Tuning a minibinder against a KTSC domain, side chain by side chain

The target was a KTSC domain-containing protein from Methanoregula sp., with this sequence: MERQVVKSVILRSAGYDDVMKILEIEFTSGQVYRFSAVPEKIWKGLMQSPEAGKYFSEKIRPKFRSRLVAGSS

The starting design was a helical minibinder of 73 residues: MSAFVRRAMRQFRRLVRRGGSGRQFRRLKRRIARQARSERQRRDAREVFYLFDFLFEPRMAALGLPPDDEEDQ

The predicted pose of the binder on its target:
């Protein structure tokens, strides 16, 4: 999945598949997670947020199931 | 990435790898928060905490421990 750079302390890049409704996030820790059943409005909100890390913590982490897909801890 | 953030990230990664306890996690958060000397560093510390809450929380839930959101002296 192709990702766009995010200017954030904890998010390095993020991408979205609008067919599968999958949000993929690469963290600055090196891990990559996929979040399922993510509406496109959440993706757009993340990319438009002046504080992407806070947005992730409040709008994404508590609502959408995640799976680790790459990276070592 | 600032040196402050890079150091904080490393300390948290080390704690996660060692299998640290929720108490040790809270102590590390407090230490890092005390080391922040500017509003920028305080904000950056909160971002790092968001990430490691996400990465550490599944382990805490598996151990039956509450999420670390207590403030202590």
């Amino acid at each position: 999945m192709e990702r766009q750079v995010v200017k954030s302390v904890i998010l390095r890049s993020a991408g979205y598949d609008d067919v599968m409704k999958i949000l993929e996030i690469e963290f600055t820790s090196g891990q990559v997670y996929r979040f399922s059943a993510v509406p496109e409005k959440i993706w757009k909100g993340l990319m438009q947020s002046p504080e992407a890390g806070k947005y992730f913590s409040e709008k994404i982490r508590p609502k959408f199931r995640s799976r680790l897909v790459a990276g070592s801890s | 990435m600032s040196a402050f953030v890079r150091r904080a990230m490393r300390q948290f990664r080390r704690l996660v790898r060692r299998g640290g306890s929720g108490r040790q996690f809270r102590r590390l958060k407090r230490r890092i928060a005390r080391q922040a000397r500017s509003e920028r560093q305080r904000r950056d510390a909160r971002e790092v905490f968001y990430l490691f809450d996400f990465l550490f929380e599944p382990r805490m839930a598996a151990l039956g421990l509450p999420p670390d959101d207590e403030e202590d002296q």

The site combined several parts of the target. A loop supplied V9 and I10, the strands supplied the aromatic residues F27, Y33 and F35, and a helical region supplied G53, K54, F56, S57 and R61. The binder met this surface mainly with its third helix, from E47 to E57, while V5 on its first helix rested against the target's V9.

All structures and effects on binding described here came from computer predictions rather than laboratory measurements. A script chose the substitutions, and each variant was built on and compared with the best design so far, called the working design. Substitutions always refer to the binder.

The first variant, L51K, changed a leucine that lay against the target's I10 and F27. If lysine went in here, the prediction ran, binding would weaken sharply. The model could not place the variant on the target with confidence, and the starting design was kept. I10 and F27 offer a greasy surface, so the likely problem was a charge shielded from water with nothing to compensate it.

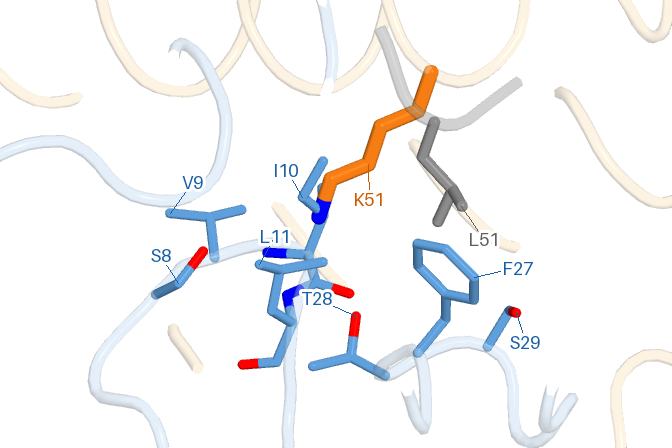
L51K laid onto the earlier pose near the target's I10 and F27, with the old side chain in gray, the new one in orange and target residues in blue. These views use one predicted model apiece and draw its polar contacts as dashes; the text counts only contacts that most of the models share.

E47K reversed the charge of a glutamate that leaned on the target's V9. It likely made the binder looser than the working design, according to the model, and was dropped. No dependable pose emerged. A contact with valine does not explain a preference for negative charge, though the binder was already rich in arginine and another positive residue may have been unwelcome.

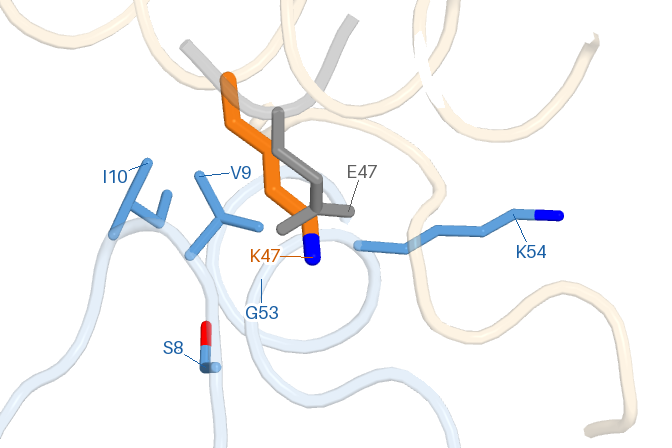
E47K laid onto the earlier pose, with the target's V9, I10 and K54.

F54L and L55Q came together. The binder's F54 nestled among the target's F27, Y33, F35, F56 and R61, and L55 lay against Y33. For predicted binding, the pair was harmful, and it was set aside. The variant's position on the target was uncertain. Trading a ring for a smaller side chain and a leucine for a polar one could each have reduced nonpolar contact, but their effects could not be separated.

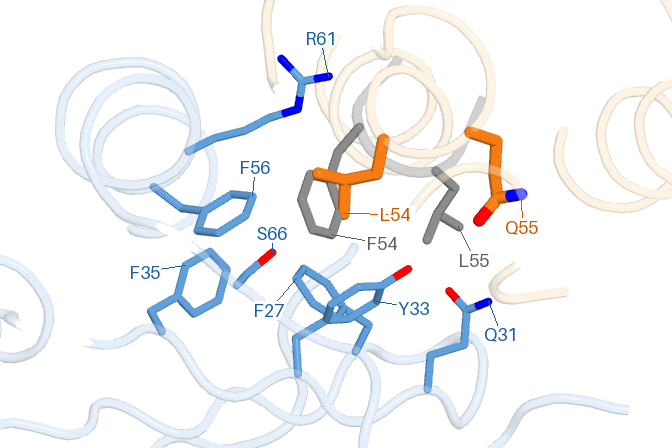
F54L and L55Q, with target residues including F27, Y33, F35 and F56.

The next variant combined D44S, at an aspartate that only grazed the target's V9, with E47M, at the glutamate resting on that same valine. With these substitutions, the modelled binder held the target less firmly, so neither was kept. There was no reliable complex to inspect. Methionine might seem a natural partner for valine, but the pair also removed two negative charges. That fit the charge explanation for E47K without proving it.

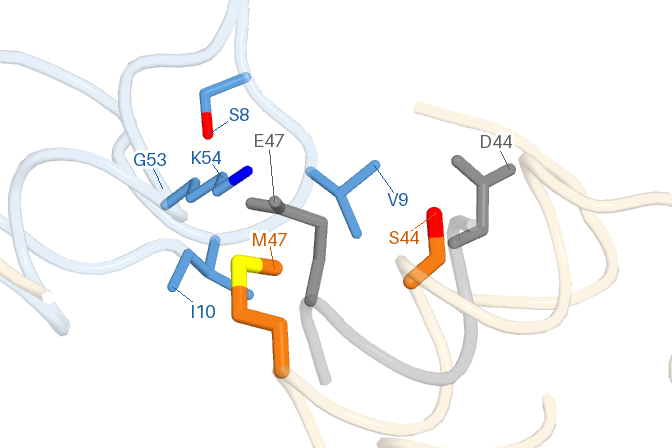
D44S and E47M laid onto the earlier pose, with the target's S8, V9 and I10.

V48A shortened a valine that just brushed the target's V9 and I10, while its companion D53N neutralized an aspartate that had a backbone hydrogen bond with the target's R61. When both entered the working design, predicted binding was weakened, and they were discarded. The model found no convincing placement. Alanine may have been too short to reach the loop, or the loss of an acid near R61 may have mattered.

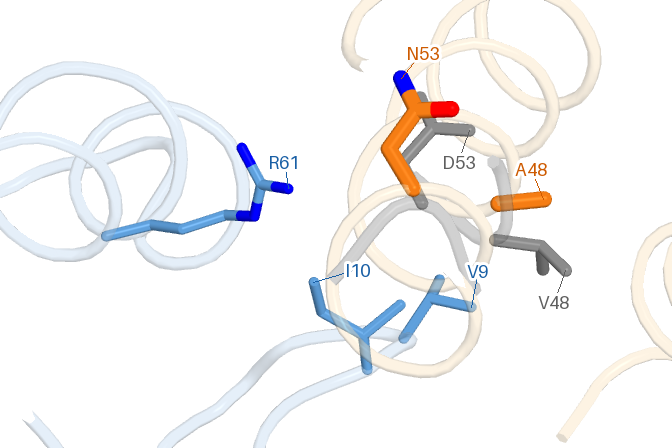
V48A and D53N, with the target's V9, I10 and R61.

V48L, made alone, lengthened the same valine at the edge of the target's V9 and I10. Following this substitution, the binder was predicted to bind much more strongly, and the variant became the working design. L48 now sat properly against V9. Its extra reach probably closed a gap, and leucine also suits a helix better than valine, which branches close to the backbone.

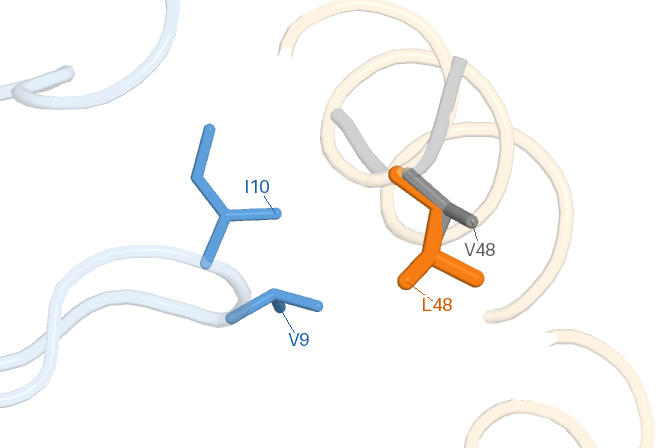
V48L beside the target's V9 and I10.

L48R then replaced that leucine, and its contact with the target's V9, with arginine. Binding was expected to weaken greatly if arginine took the position, so L48 stayed. The variant had no trustworthy pose. Arginine has plenty of reach, which suggested that length helped here only when the end of the side chain was nonpolar.

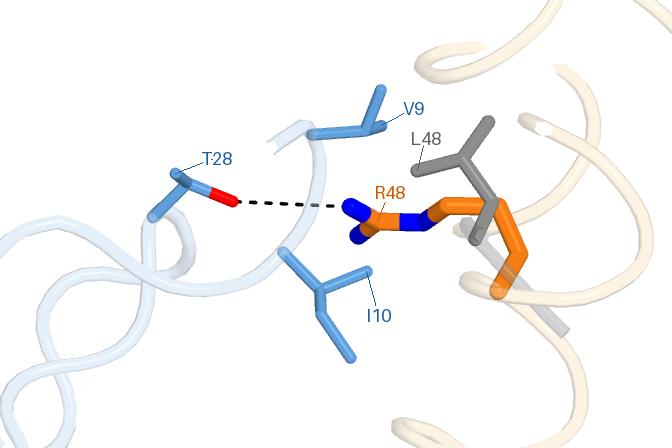
L48R, with the target's V9, I10 and T28.

L55Y put an aromatic ring in place of a leucine that, in the working design, touched the target's Q31 as well as Y33. It likely made the modelled binder far looser, and it was not adopted. The prediction did not settle on a binding arrangement. An aromatic neighbor does not guarantee room for another ring, and the rigid, hydroxyl-tipped tyrosine may have fitted poorly where leucine lay comfortably.

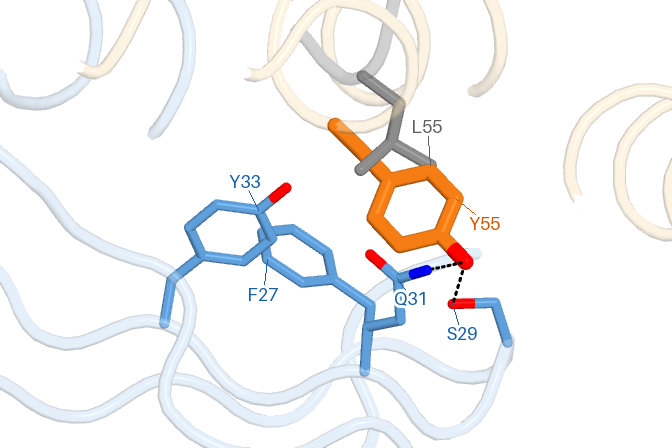
L55Y, with the target's F27, S29, Q31 and Y33.

F54R changed the phenylalanine surrounded by the target's F27, Y33, F35, F56 and R61. For computed binding, it was very harmful, and F54 was retained. The binder could no longer be positioned reliably. Arginine can stack on aromatic rings, but here it would probably have buried a positive charge close to the target's own R61. Together with the earlier variant containing F54L, this pointed to a pocket suited to a large, uncharged ring.

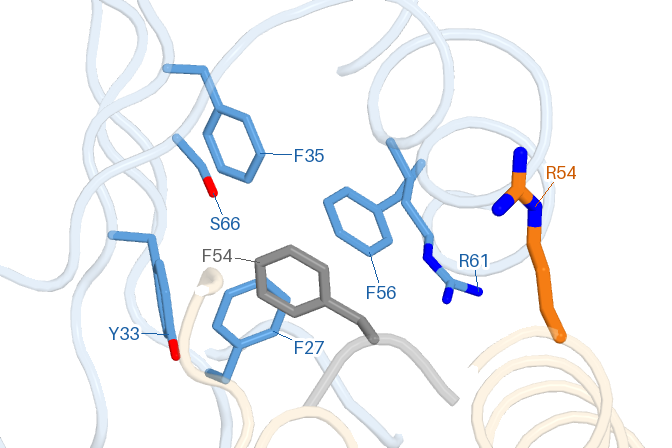
F54R laid onto the earlier pose, with target residues including F27, Y33, F35, F56 and R61.

Another variant paired F54R, in that aromatic pocket, with Y50L, at a tyrosine lying across the target's G53, K54 and S57. With both, the binder held the target far less firmly in the prediction, and the working design stood. Again the pose was unresolved. Since F54R alone had caused a large loss, this said little about Y50L beyond its failure to rescue the variant.

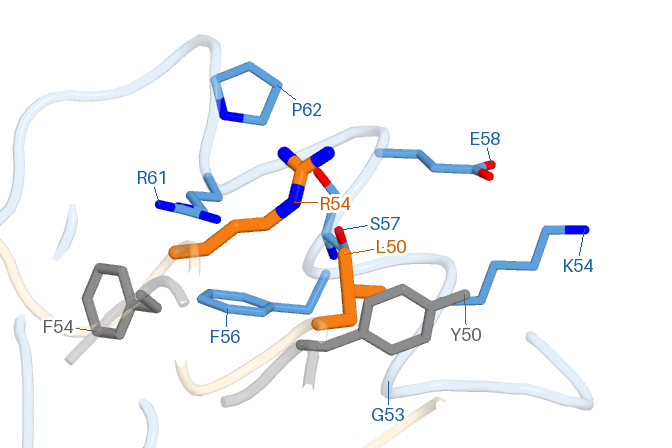
Y50L and F54R laid onto the earlier pose, with target residues including G53, K54, S57 and R61.

A3P and L15F both fell in the first helix, at positions with no lasting contact with the target. When they were introduced, predicted binding improved, and both joined L48 in the working design. Neither new residue made a steady contact either, so the interface did not explain the gain. Proline can suit the start of a helix, and phenylalanine might have improved the binder's internal packing, but neither was tested alone.

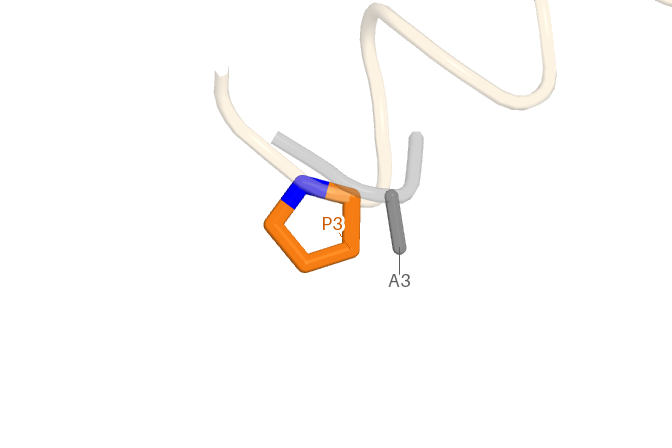
A3P, with no target residue close enough to be drawn.

L51A trimmed the leucine on the target's I10 and F27 to a methyl group. Following this substitution, the binder was expected to bind far more weakly, and leucine was kept. The model gave no credible pose. Unlike lysine, alanine brought no charge, so the position seemed to need nonpolar bulk to cover the patch.

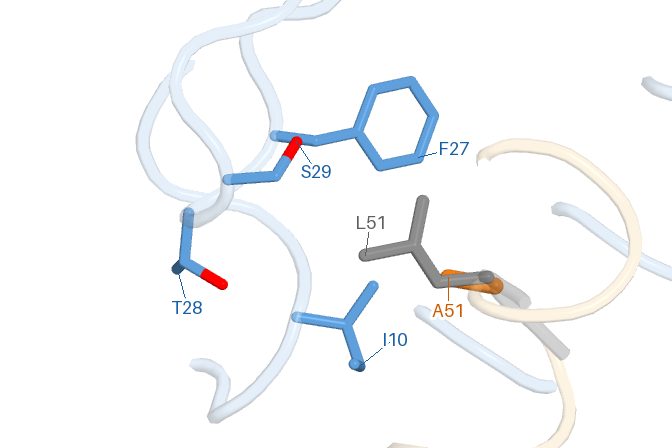
L51A, with the target's I10, F27, T28 and S29.

M9F changed a first-helix methionine that, in the working design, rested on the target's T28 and S29. If phenylalanine took its place, the model indicated, binding would stay about the same, so M9 remained. F9 touched the same loop residues. Either large nonpolar side chain could apparently cover this surface, with no evident benefit from a ring.

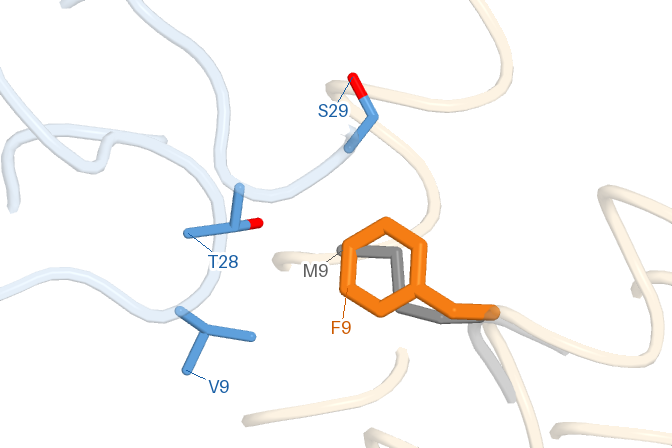
M9F, with the target's V9, T28 and S29.

P58Q replaced a third-helix proline that had no consistent contact with the target. It likely made the binder tighter, by the model's estimate, and was carried into the working design. Q58 lay against the target's Y33 and formed a hydrogen bond with its S66. Glutamine probably helped by extending the interface with a polar tip, and removing proline may also have eased the helix by restoring a backbone hydrogen bond donor.

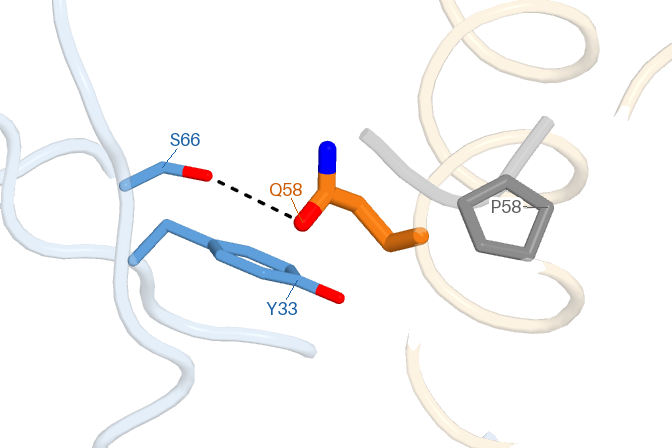
P58Q beside the target's Y33 and S66.

The next variant combined V16L, at a valine in marginal contact with the target's S73, and Q58P, at the glutamine engaging Y33 and S66. For predicted binding, the combination was harmful, and V16 and Q58 stayed. Neither L16 nor P58 kept a steady contact with the target. The earlier comparison at position 58 made the return of proline the likely cause, leaving the effect of V16L unknown.

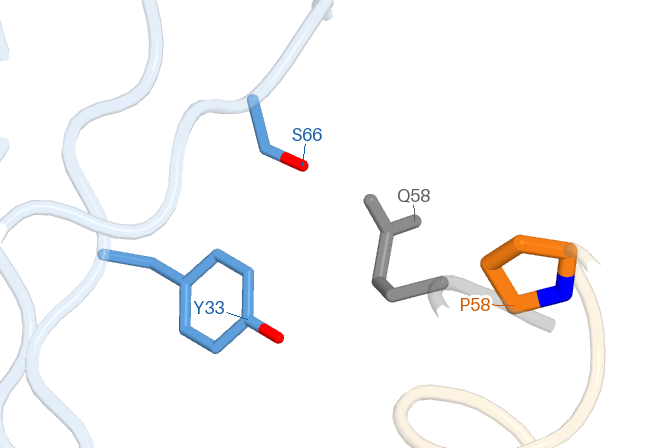
Q58P beside the target's Y33 and S66.

L51H offered the target's I10 and F27 a polar ring in place of leucine. With histidine, the modelled binder held the target much less firmly, and the variant was dropped. H51 still touched both residues and added a hydrogen bond to the target's S29. Elsewhere, however, the binder's M9 lost contact with T28 and its L55 with Q31. The ring seemed to disturb the surrounding fit more than the new bond could repay.

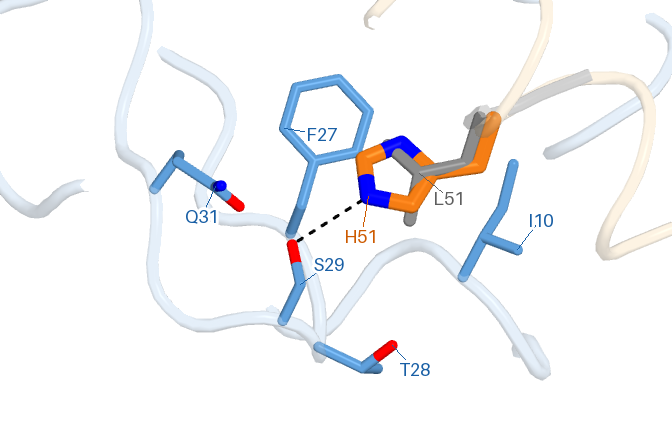
L51H, with the target's I10, F27, S29 and Q31.

M9N and L51Y together replaced the methionine on the target's T28 and S29 and the leucine on its I10 and F27. When they entered the working design, predicted binding was greatly weakened, and neither was kept. Y51 touched I10, F27 and S29 and hydrogen bonded to S29 and Q31, but N9 had no stable contact. The backbone hydrogen bond between the binder's D53 and the target's R61 vanished, as did L55's contact with Q31. Tyrosine may have shifted the helix, though the shorter, polar asparagine could have shared the blame.

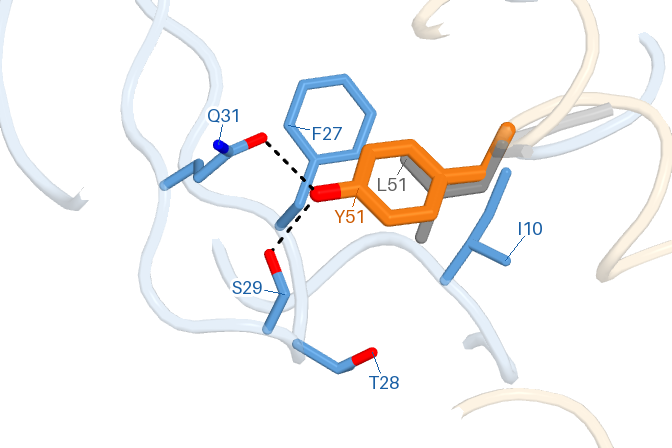
L51Y, with the target's I10, F27, S29 and Q31.

The best design overall carried A3P, L15F, V48L and P58Q. It was predicted to bind far better than the starting design, with a confidently modelled interface, and had this sequence: MSPFVRRAMRQFRRFVRRGGSGRQFRRLKRRIARQARSERQRRDARELFYLFDFLFEQRMAALGLPPDDEEDQ

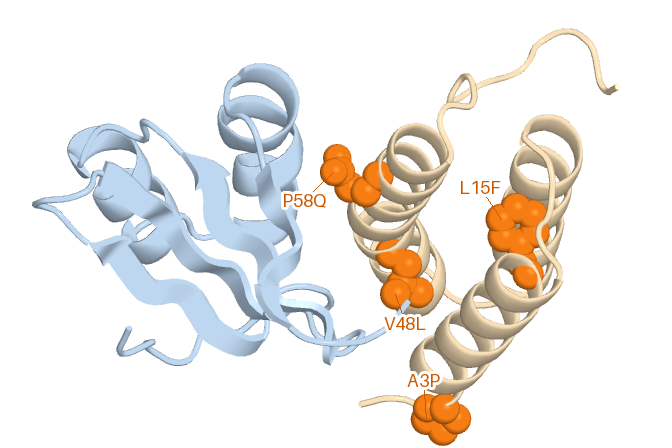
The whole final complex, with the target in pale blue, the binder in pale orange and side chains that differ from the start as orange spheres.

For this target, the predictions favored a closely fitted nonpolar face on the binder's third helix: leucine at 48 against the target's V9, leucine at 51 on I10 and F27, phenylalanine at 54 in the aromatic pocket, and leucine at 55 against Q31 and Y33. Around that core, they favored glutamine over proline at 58, reaching Y33 and S66, and accepted methionine or phenylalanine at 9. They also supported keeping E47 and D53, though D53 was only changed as part of a pair. The binder's V5, Y50 and E57, the last in a salt bridge with the target's R61, completed the interface but were never tested individually. P3 and F15 helped as a pair without steadily touching the target.

The changes to avoid, by these predictions, were positive charge at 47, 48, 51 or 54, shrinking the side chain at 51, and polar rings at 51 or 55. A new hydrogen bond accompanied a gain when it extended the edge of the interface, but did not make up for a disturbed fit at its center.